Designing a minibinder against a cupin domain-containing protein

The target is a cupin domain-containing protein from the Terrabacteria group.

Target sequence: MSLIRADPLLGRTVGRADGAFLVAEWTDPGTSTGFIAVPHRHLRDDEIWYVLEGVLRIRRGEEEVEAAAGTAVLGPAGVPHTFWNPASRPARYLVIMSPGTLRLIEEYHAAPDRSDERLRELFRRYDCEYLPDLWAT

Starting binder sequence: MSTKLSEELKKLMREYIKTLKKVEDGGILVSLKMLGYFQRVFLTIFDIYDEIEKEYGGVEEEVEELYREAQKELAKYYPGN

The predicted pose of the binder on its target:
């Protein structure tokens, strides 16, 4: 019998590109400003947050959920959502997502043209809607 | 010794902030792997900051200023999803 030790998750993802889902870990440092993710929805893919440390607020449709450490929140397909860290302390969390959602995140992060027109086109390619003005001010 | 730990934390935060600003100013697109690395360093910064605050009942003004700047600089790197 051999023991295989898994690598730390932060800085990478776990899952198969051709599989059903991937897991990533991220940390928001606790600024007082804005959404971590622009408001959007996935037409066909669910997304789950699992909070490891700190607190997240998640808005999904007309609901606002506060998630403390040890809790999971579903972002259902078809329902607009966003999330943020309401505190000045770090929030560590997992996101369980489709491989397509991760590719969208990577392209969004790398996009040199951040105009609404370009980002809306990007999101549509992944069967998502870019909703930057939803819940604005 | 809180003075020595505070001085080491300030040194770490100054280098961290400098690095984040240089990458941003250079127009370098940051991979998710690199973002994860930046977040891991920030968690170390937070652990030290939190320890000082808990043990000594507060932090120096410069420590607080640098900590808030580190938070702000890292927040600029979020992918937005």

All structures and effects on binding described here are computed predictions, not laboratory measurements.

1. The first design combines R40A and D50P in the binder's second helix. R40 rests against target L10 and hydrogen-bonds to its backbone, while D50 only grazes target R89. The predicted outcome is a large loss of binding, so the starting design remains the running best. The variant cannot be placed on the target with confidence. Alanine cannot replace arginine's hydrogen bond, and proline may disrupt the helix, but their effects cannot be separated.

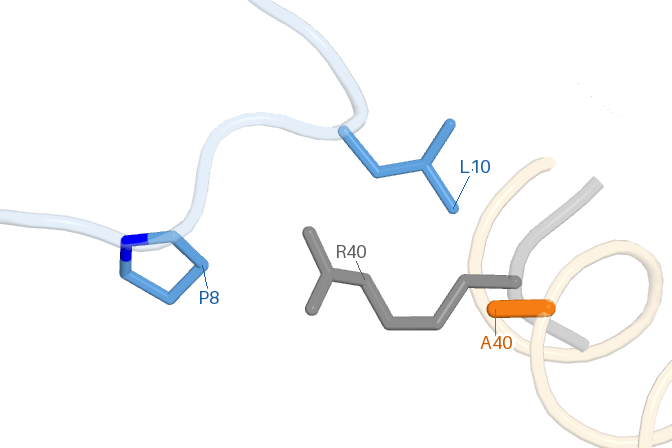
R40A near target P8 and L10, with the variant laid onto the earlier pose; in close-ups the old side chain is gray, the new one orange and target residues blue. Each close-up shows one of several predicted models, with close polar atoms joined by dashes; the text goes by what most predictions agree on, which may be fewer bonds.

2. F46Y adds a hydroxyl to a second-helix ring that lies against target R89 and P90. All told, the variant is predicted to bind about the same, and it is set aside. Y46 keeps only the P90 contact, and binder R40 gains a hydrogen bond to the backbone of target P8. Either aromatic ring seems acceptable here.

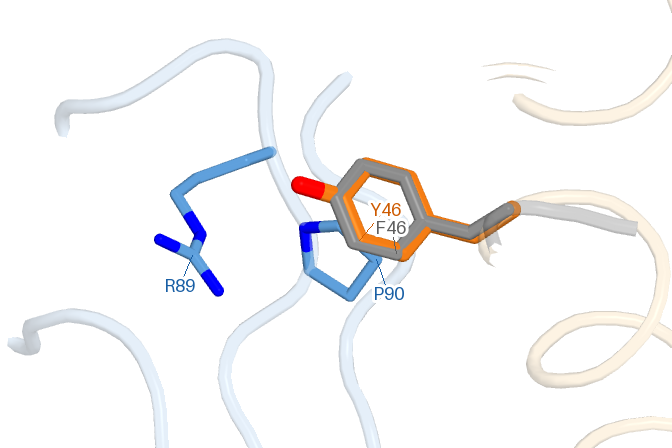
F46Y beside target R89 and P90.

3. L29G removes a side chain that contacts target A110 from the loop before the second helix. With this mutation, binding is expected to go up, and the design becomes the running best. G29 itself hardly meets the target, but binder V30 now bonds to target H109 backbone to backbone. Glycine's flexibility may let the loop settle into this pairing.

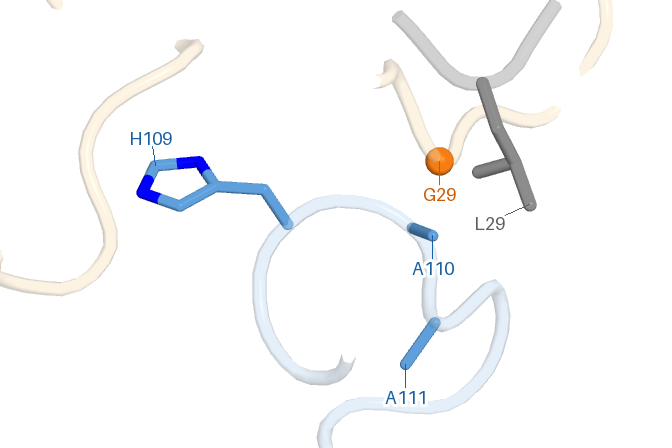
L29G beside target H109, A110 and A111.

4. L32R replaces a second-helix leucine nestled against target I105, E106 and H109. Compared with the running best, it produces looser predicted binding and is dropped. R32 instead contacts target W26 and hydrogen-bonds to the backbones of R12 and E25, while binder V30 loses its pairing with target H109. The long, charged side chain probably suits the leucine's site poorly.

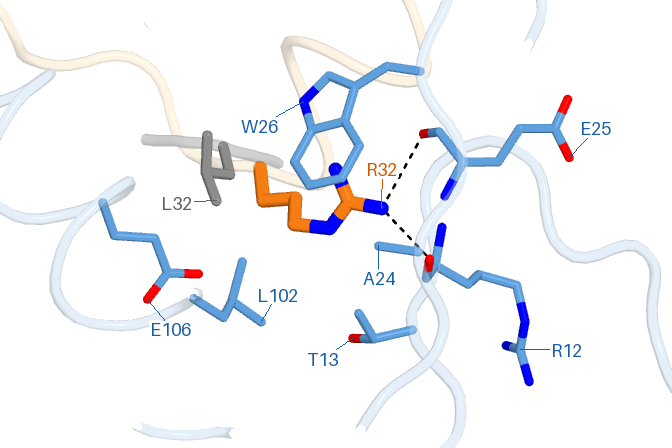
L32R among target R12, E25, W26, L102 and E106.

5. P79V alters the binder's tail, where proline touches target Y108 and H109 and bonds to Y108 through its backbone. The modelled outcome is no real change in binding, and proline stays. V79 merely brushes target I36. The contacts do not explain why this costs so little.

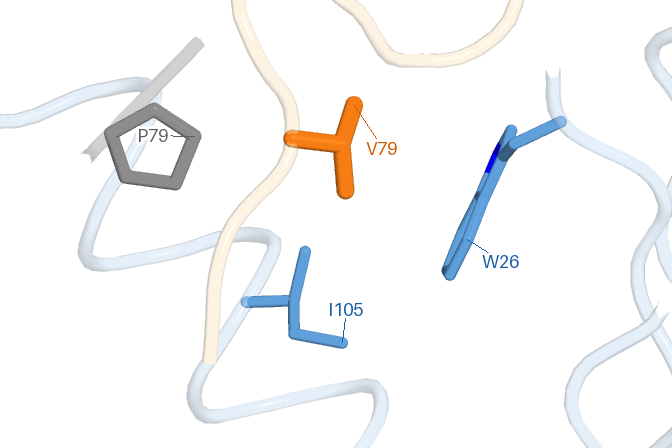
P79V near target W26 and I105, with the old binder laid onto the new pose.

6. L32D puts a short acid in place of the leucine that meets target I105, E106 and H109. All told, this variant is predicted to bind far more weakly, and leucine stays. D32 touches only target G11, and the pairing of binder V30 with target H109 is lost again. Since both charges fare poorly, the position likely needs nonpolar packing.

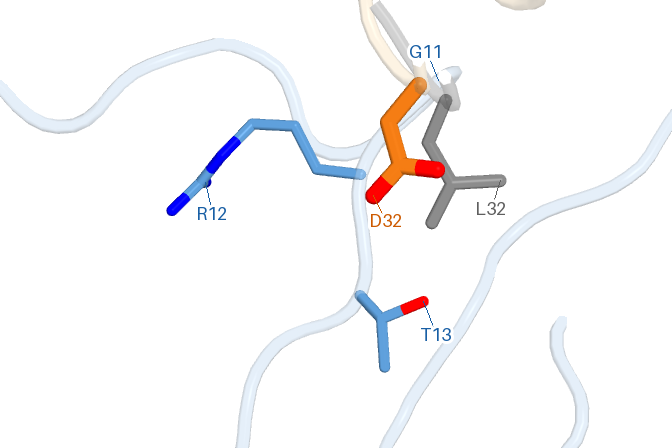
L32D near target G11, R12 and T13, with the old binder laid onto the new pose.

7. F46L comes with A75Q in the third helix. F46 lies against target R89 and P90, and A75 against target T31. If both are applied, computed binding goes down, so neither is kept. L46 retains only P90, while Q75 hydrogen-bonds to target D28 and touches P29 and T31. Losing the aromatic ring may outweigh these additions, though either mutation could be responsible.

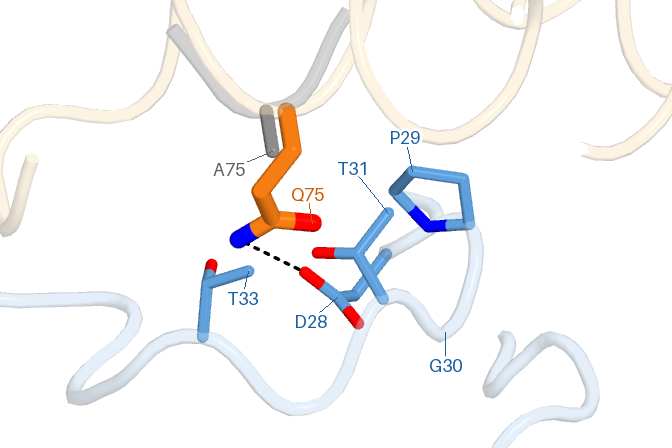
A75Q beside target D28, P29 and T31.

8. Q71L and K72S change neighbours in the third helix. Q71 hydrogen-bonds to the target backbone at P29, G30 and S88, whereas K72 just grazes target T31. Against the running best, the pair produces looser predicted binding and is discarded. L71 still touches P29, S72 has no lasting contact, and binder V30 and P79 lose backbone hydrogen bonds. Leucine's inability to replace glutamine's polar bonds is a plausible cause, but it is not isolated.

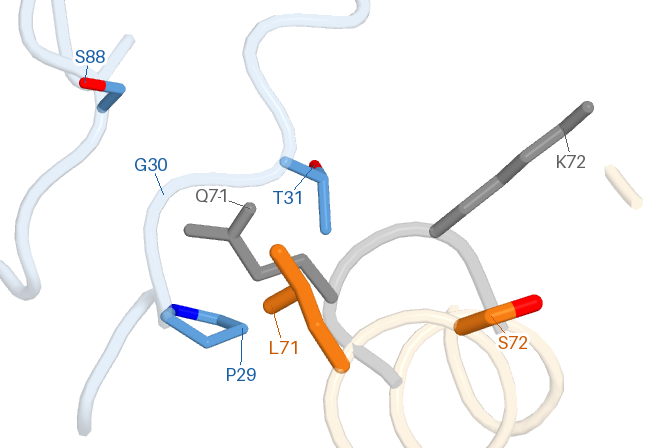
Q71L and K72S near target P29, G30, T31 and S88.

9. G29H in the loop accompanies Y78Q in the tail. G29 skims target H109 and A110; Y78 contacts target D28 and P29 and bonds to the backbone of T27. The predicted outcome is essentially unchanged binding, and neither is adopted. H29 leans on H109 and A110, and Q78 hydrogen-bonds to D28, but binder V30's bond to H109 is no longer backbone to backbone. Gains and losses may cancel.

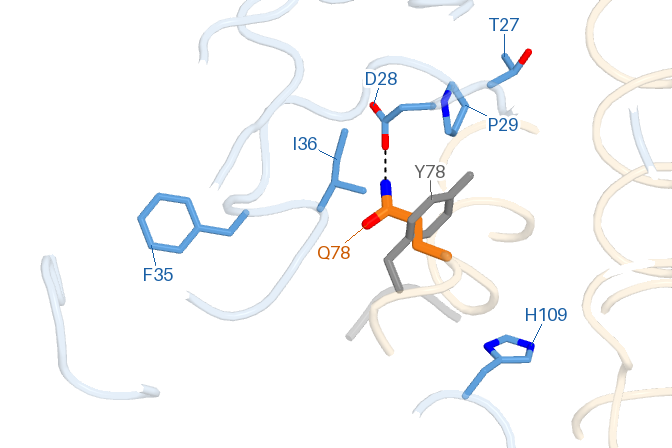
Y78Q among target T27, D28, P29 and I36.

10. Y37H in the second helix is paired with G80F in the tail. Y37 has no lasting target contact, and G80 only brushes target F35 through V38. All told, the variant is predicted to bind more strongly, and both mutations join the running best. H37 also lacks a steady partner, while F80 sits against target I105. Added hydrophobic contact is the likelier explanation, although a contribution from Y37H cannot be excluded.

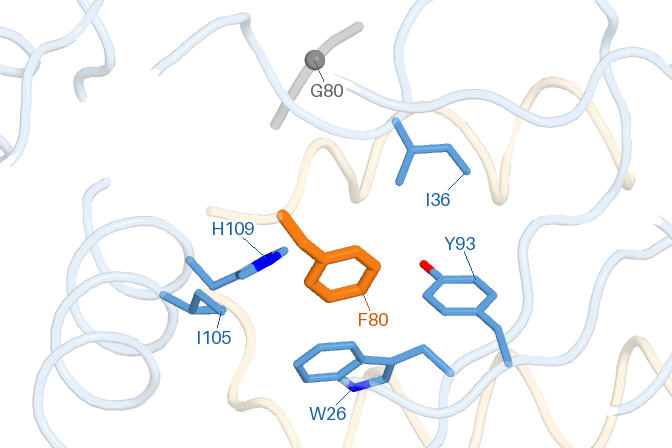
G80F near target W26, I36, I105 and H109, with the old binder laid onto the new pose.

11. F46E swaps the ring lying on target R89 and P90 for an acid. If it is applied, binding is expected to go down, so phenylalanine stays. E46 forms a salt bridge with R89 and still touches P90. The charge pair apparently does not repay the loss of a broad aromatic surface, consistent with the tolerance for tyrosine.

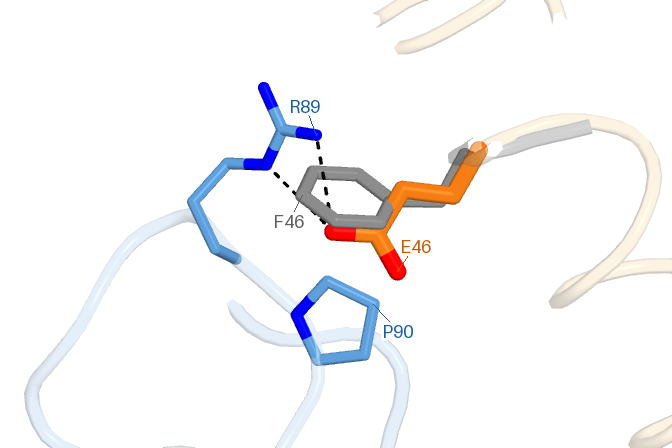
F46E beside target R89 and P90.

12. L32R and L35K add positive charges to the second helix. In the running best, L32 contacts target L102 and E106, and L35 lightly touches target H109. Together they produce much looser predicted binding and are rejected. R32 shifts to target G11 and R12, K35 finds no stable partner, and binder Q71 loses its bond to target S88. This fits the apparent need for a nonpolar residue at binder position 32, though the share due to L35K is unknown.

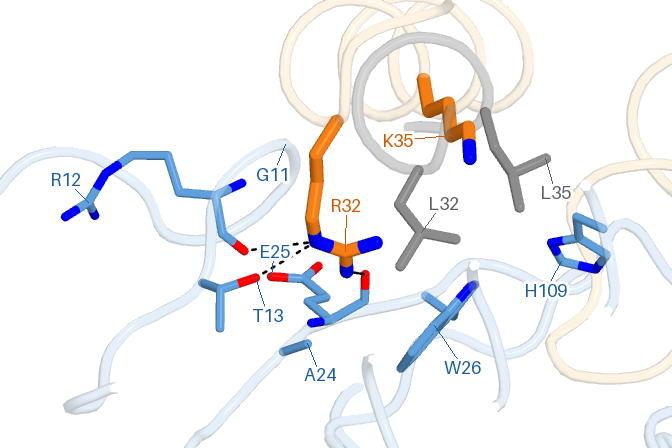
L32R and L35K near target G11, R12, W26 and H109.

13. D50W replaces a second-helix aspartate that now forms a salt bridge with target R89. The computed outcome is a loss of binding, and aspartate stays. W50 makes no persistent target contact, so the mutation seems to give up a charge pair for nothing in return.

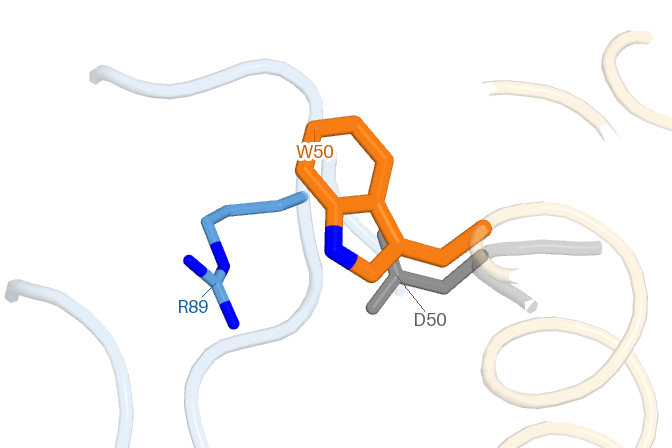
D50W near target R89.

14. Y78R changes the tail tyrosine, which now rests on target P29 and I36. All told, the variant is predicted to bind more strongly, and it becomes the running best. R78 keeps the I36 contact, forms a salt bridge with target D28 and bonds through its backbone to target H109. Binder L35 and N81 also gain contacts, with target H109 and Y108 respectively. The charge pair probably helps, as neither tyrosine nor glutamine can supply it.

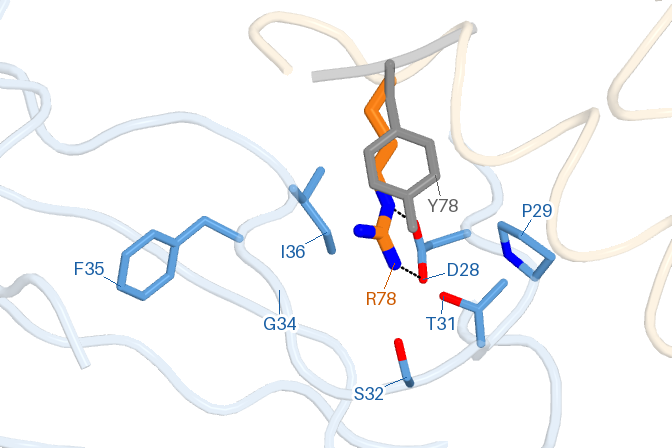
Y78R among target D28, P29 and I36.

15. D25E lengthens an acid in the binder's first helix that has no steady target contact. With this mutation, predicted binding stays flat, and it is not kept. E25 finds no partner either, as might be expected for a conservative change away from the interface.

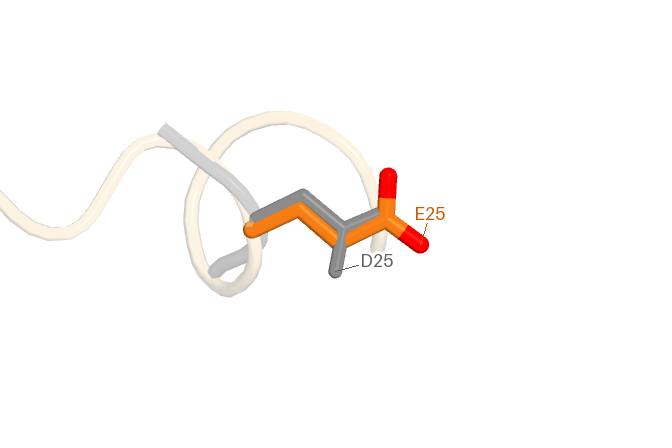
D25E, with no target residue close enough to draw.

16. N81Y changes the binder's terminal residue, whose backbone hydrogen-bonds to target Y108. Compared with the running best, it produces roughly equivalent predicted binding, and asparagine stays. Y81 makes the same bond, which presumably depends little on the side chain.

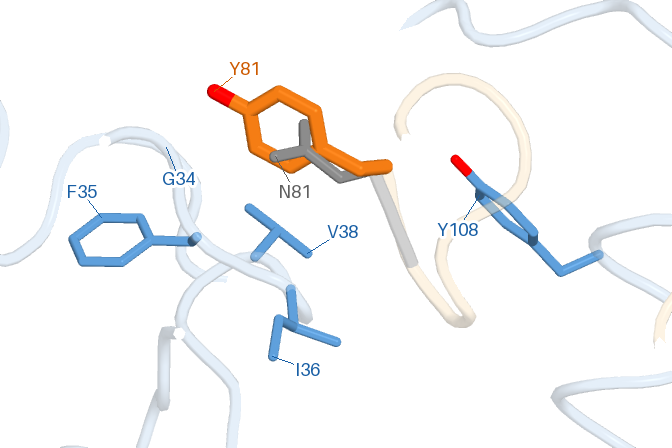
N81Y near target F35, I36, V38 and Y108.

The best design overall is design 14, carrying L29G, Y37H, Y78R and G80F. It is predicted to bind far better than the starting design, and its interface is modelled with confidence.

Final binder sequence: MSTKLSEELKKLMREYIKTLKKVEDGGIGVSLKMLGHFQRVFLTIFDIYDEIEKEYGGVEEEVEELYREAQKELAKYRPFN

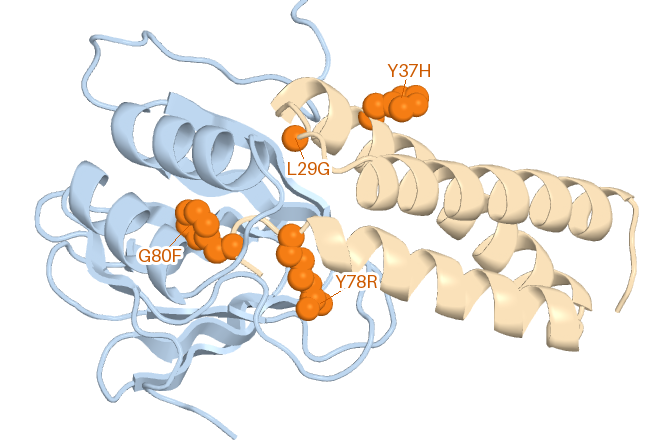
The final complex, with the target pale blue, the binder pale orange and side chains that differ from the start as orange spheres.

Against this target, the predictions favor helices that combine nonpolar packing with well-placed polar groups. They prefer leucine at binder position 32 against target L102 and E106, an aromatic ring at 46 against target P90, and an acid at 50 opposite target R89. Glutamine at 71 appears valuable for bonding to the target backbone. Binder Q39, R40, F42, L43 and L74 complete this surface around target L10, T27 and P29, though none is varied alone.

In the binder's loop and tail, the predictions favor glycine at 29, beside the backbone pairing of V30 with target H109, and arginine at 78 facing target D28. They probably also favor a large hydrophobic residue at 80: in the final model, F80 nestles among target A37, H40, L104, I105, Y108 and F123, and its backbone pairs with target I36 and V38. They argue against either charge at 32, an acid at 46 and tryptophan at 50. Less certainly, because these mutations come in pairs, they also discourage a proline in the second helix and removing the hydrogen-bonding side chains at 40 and 71.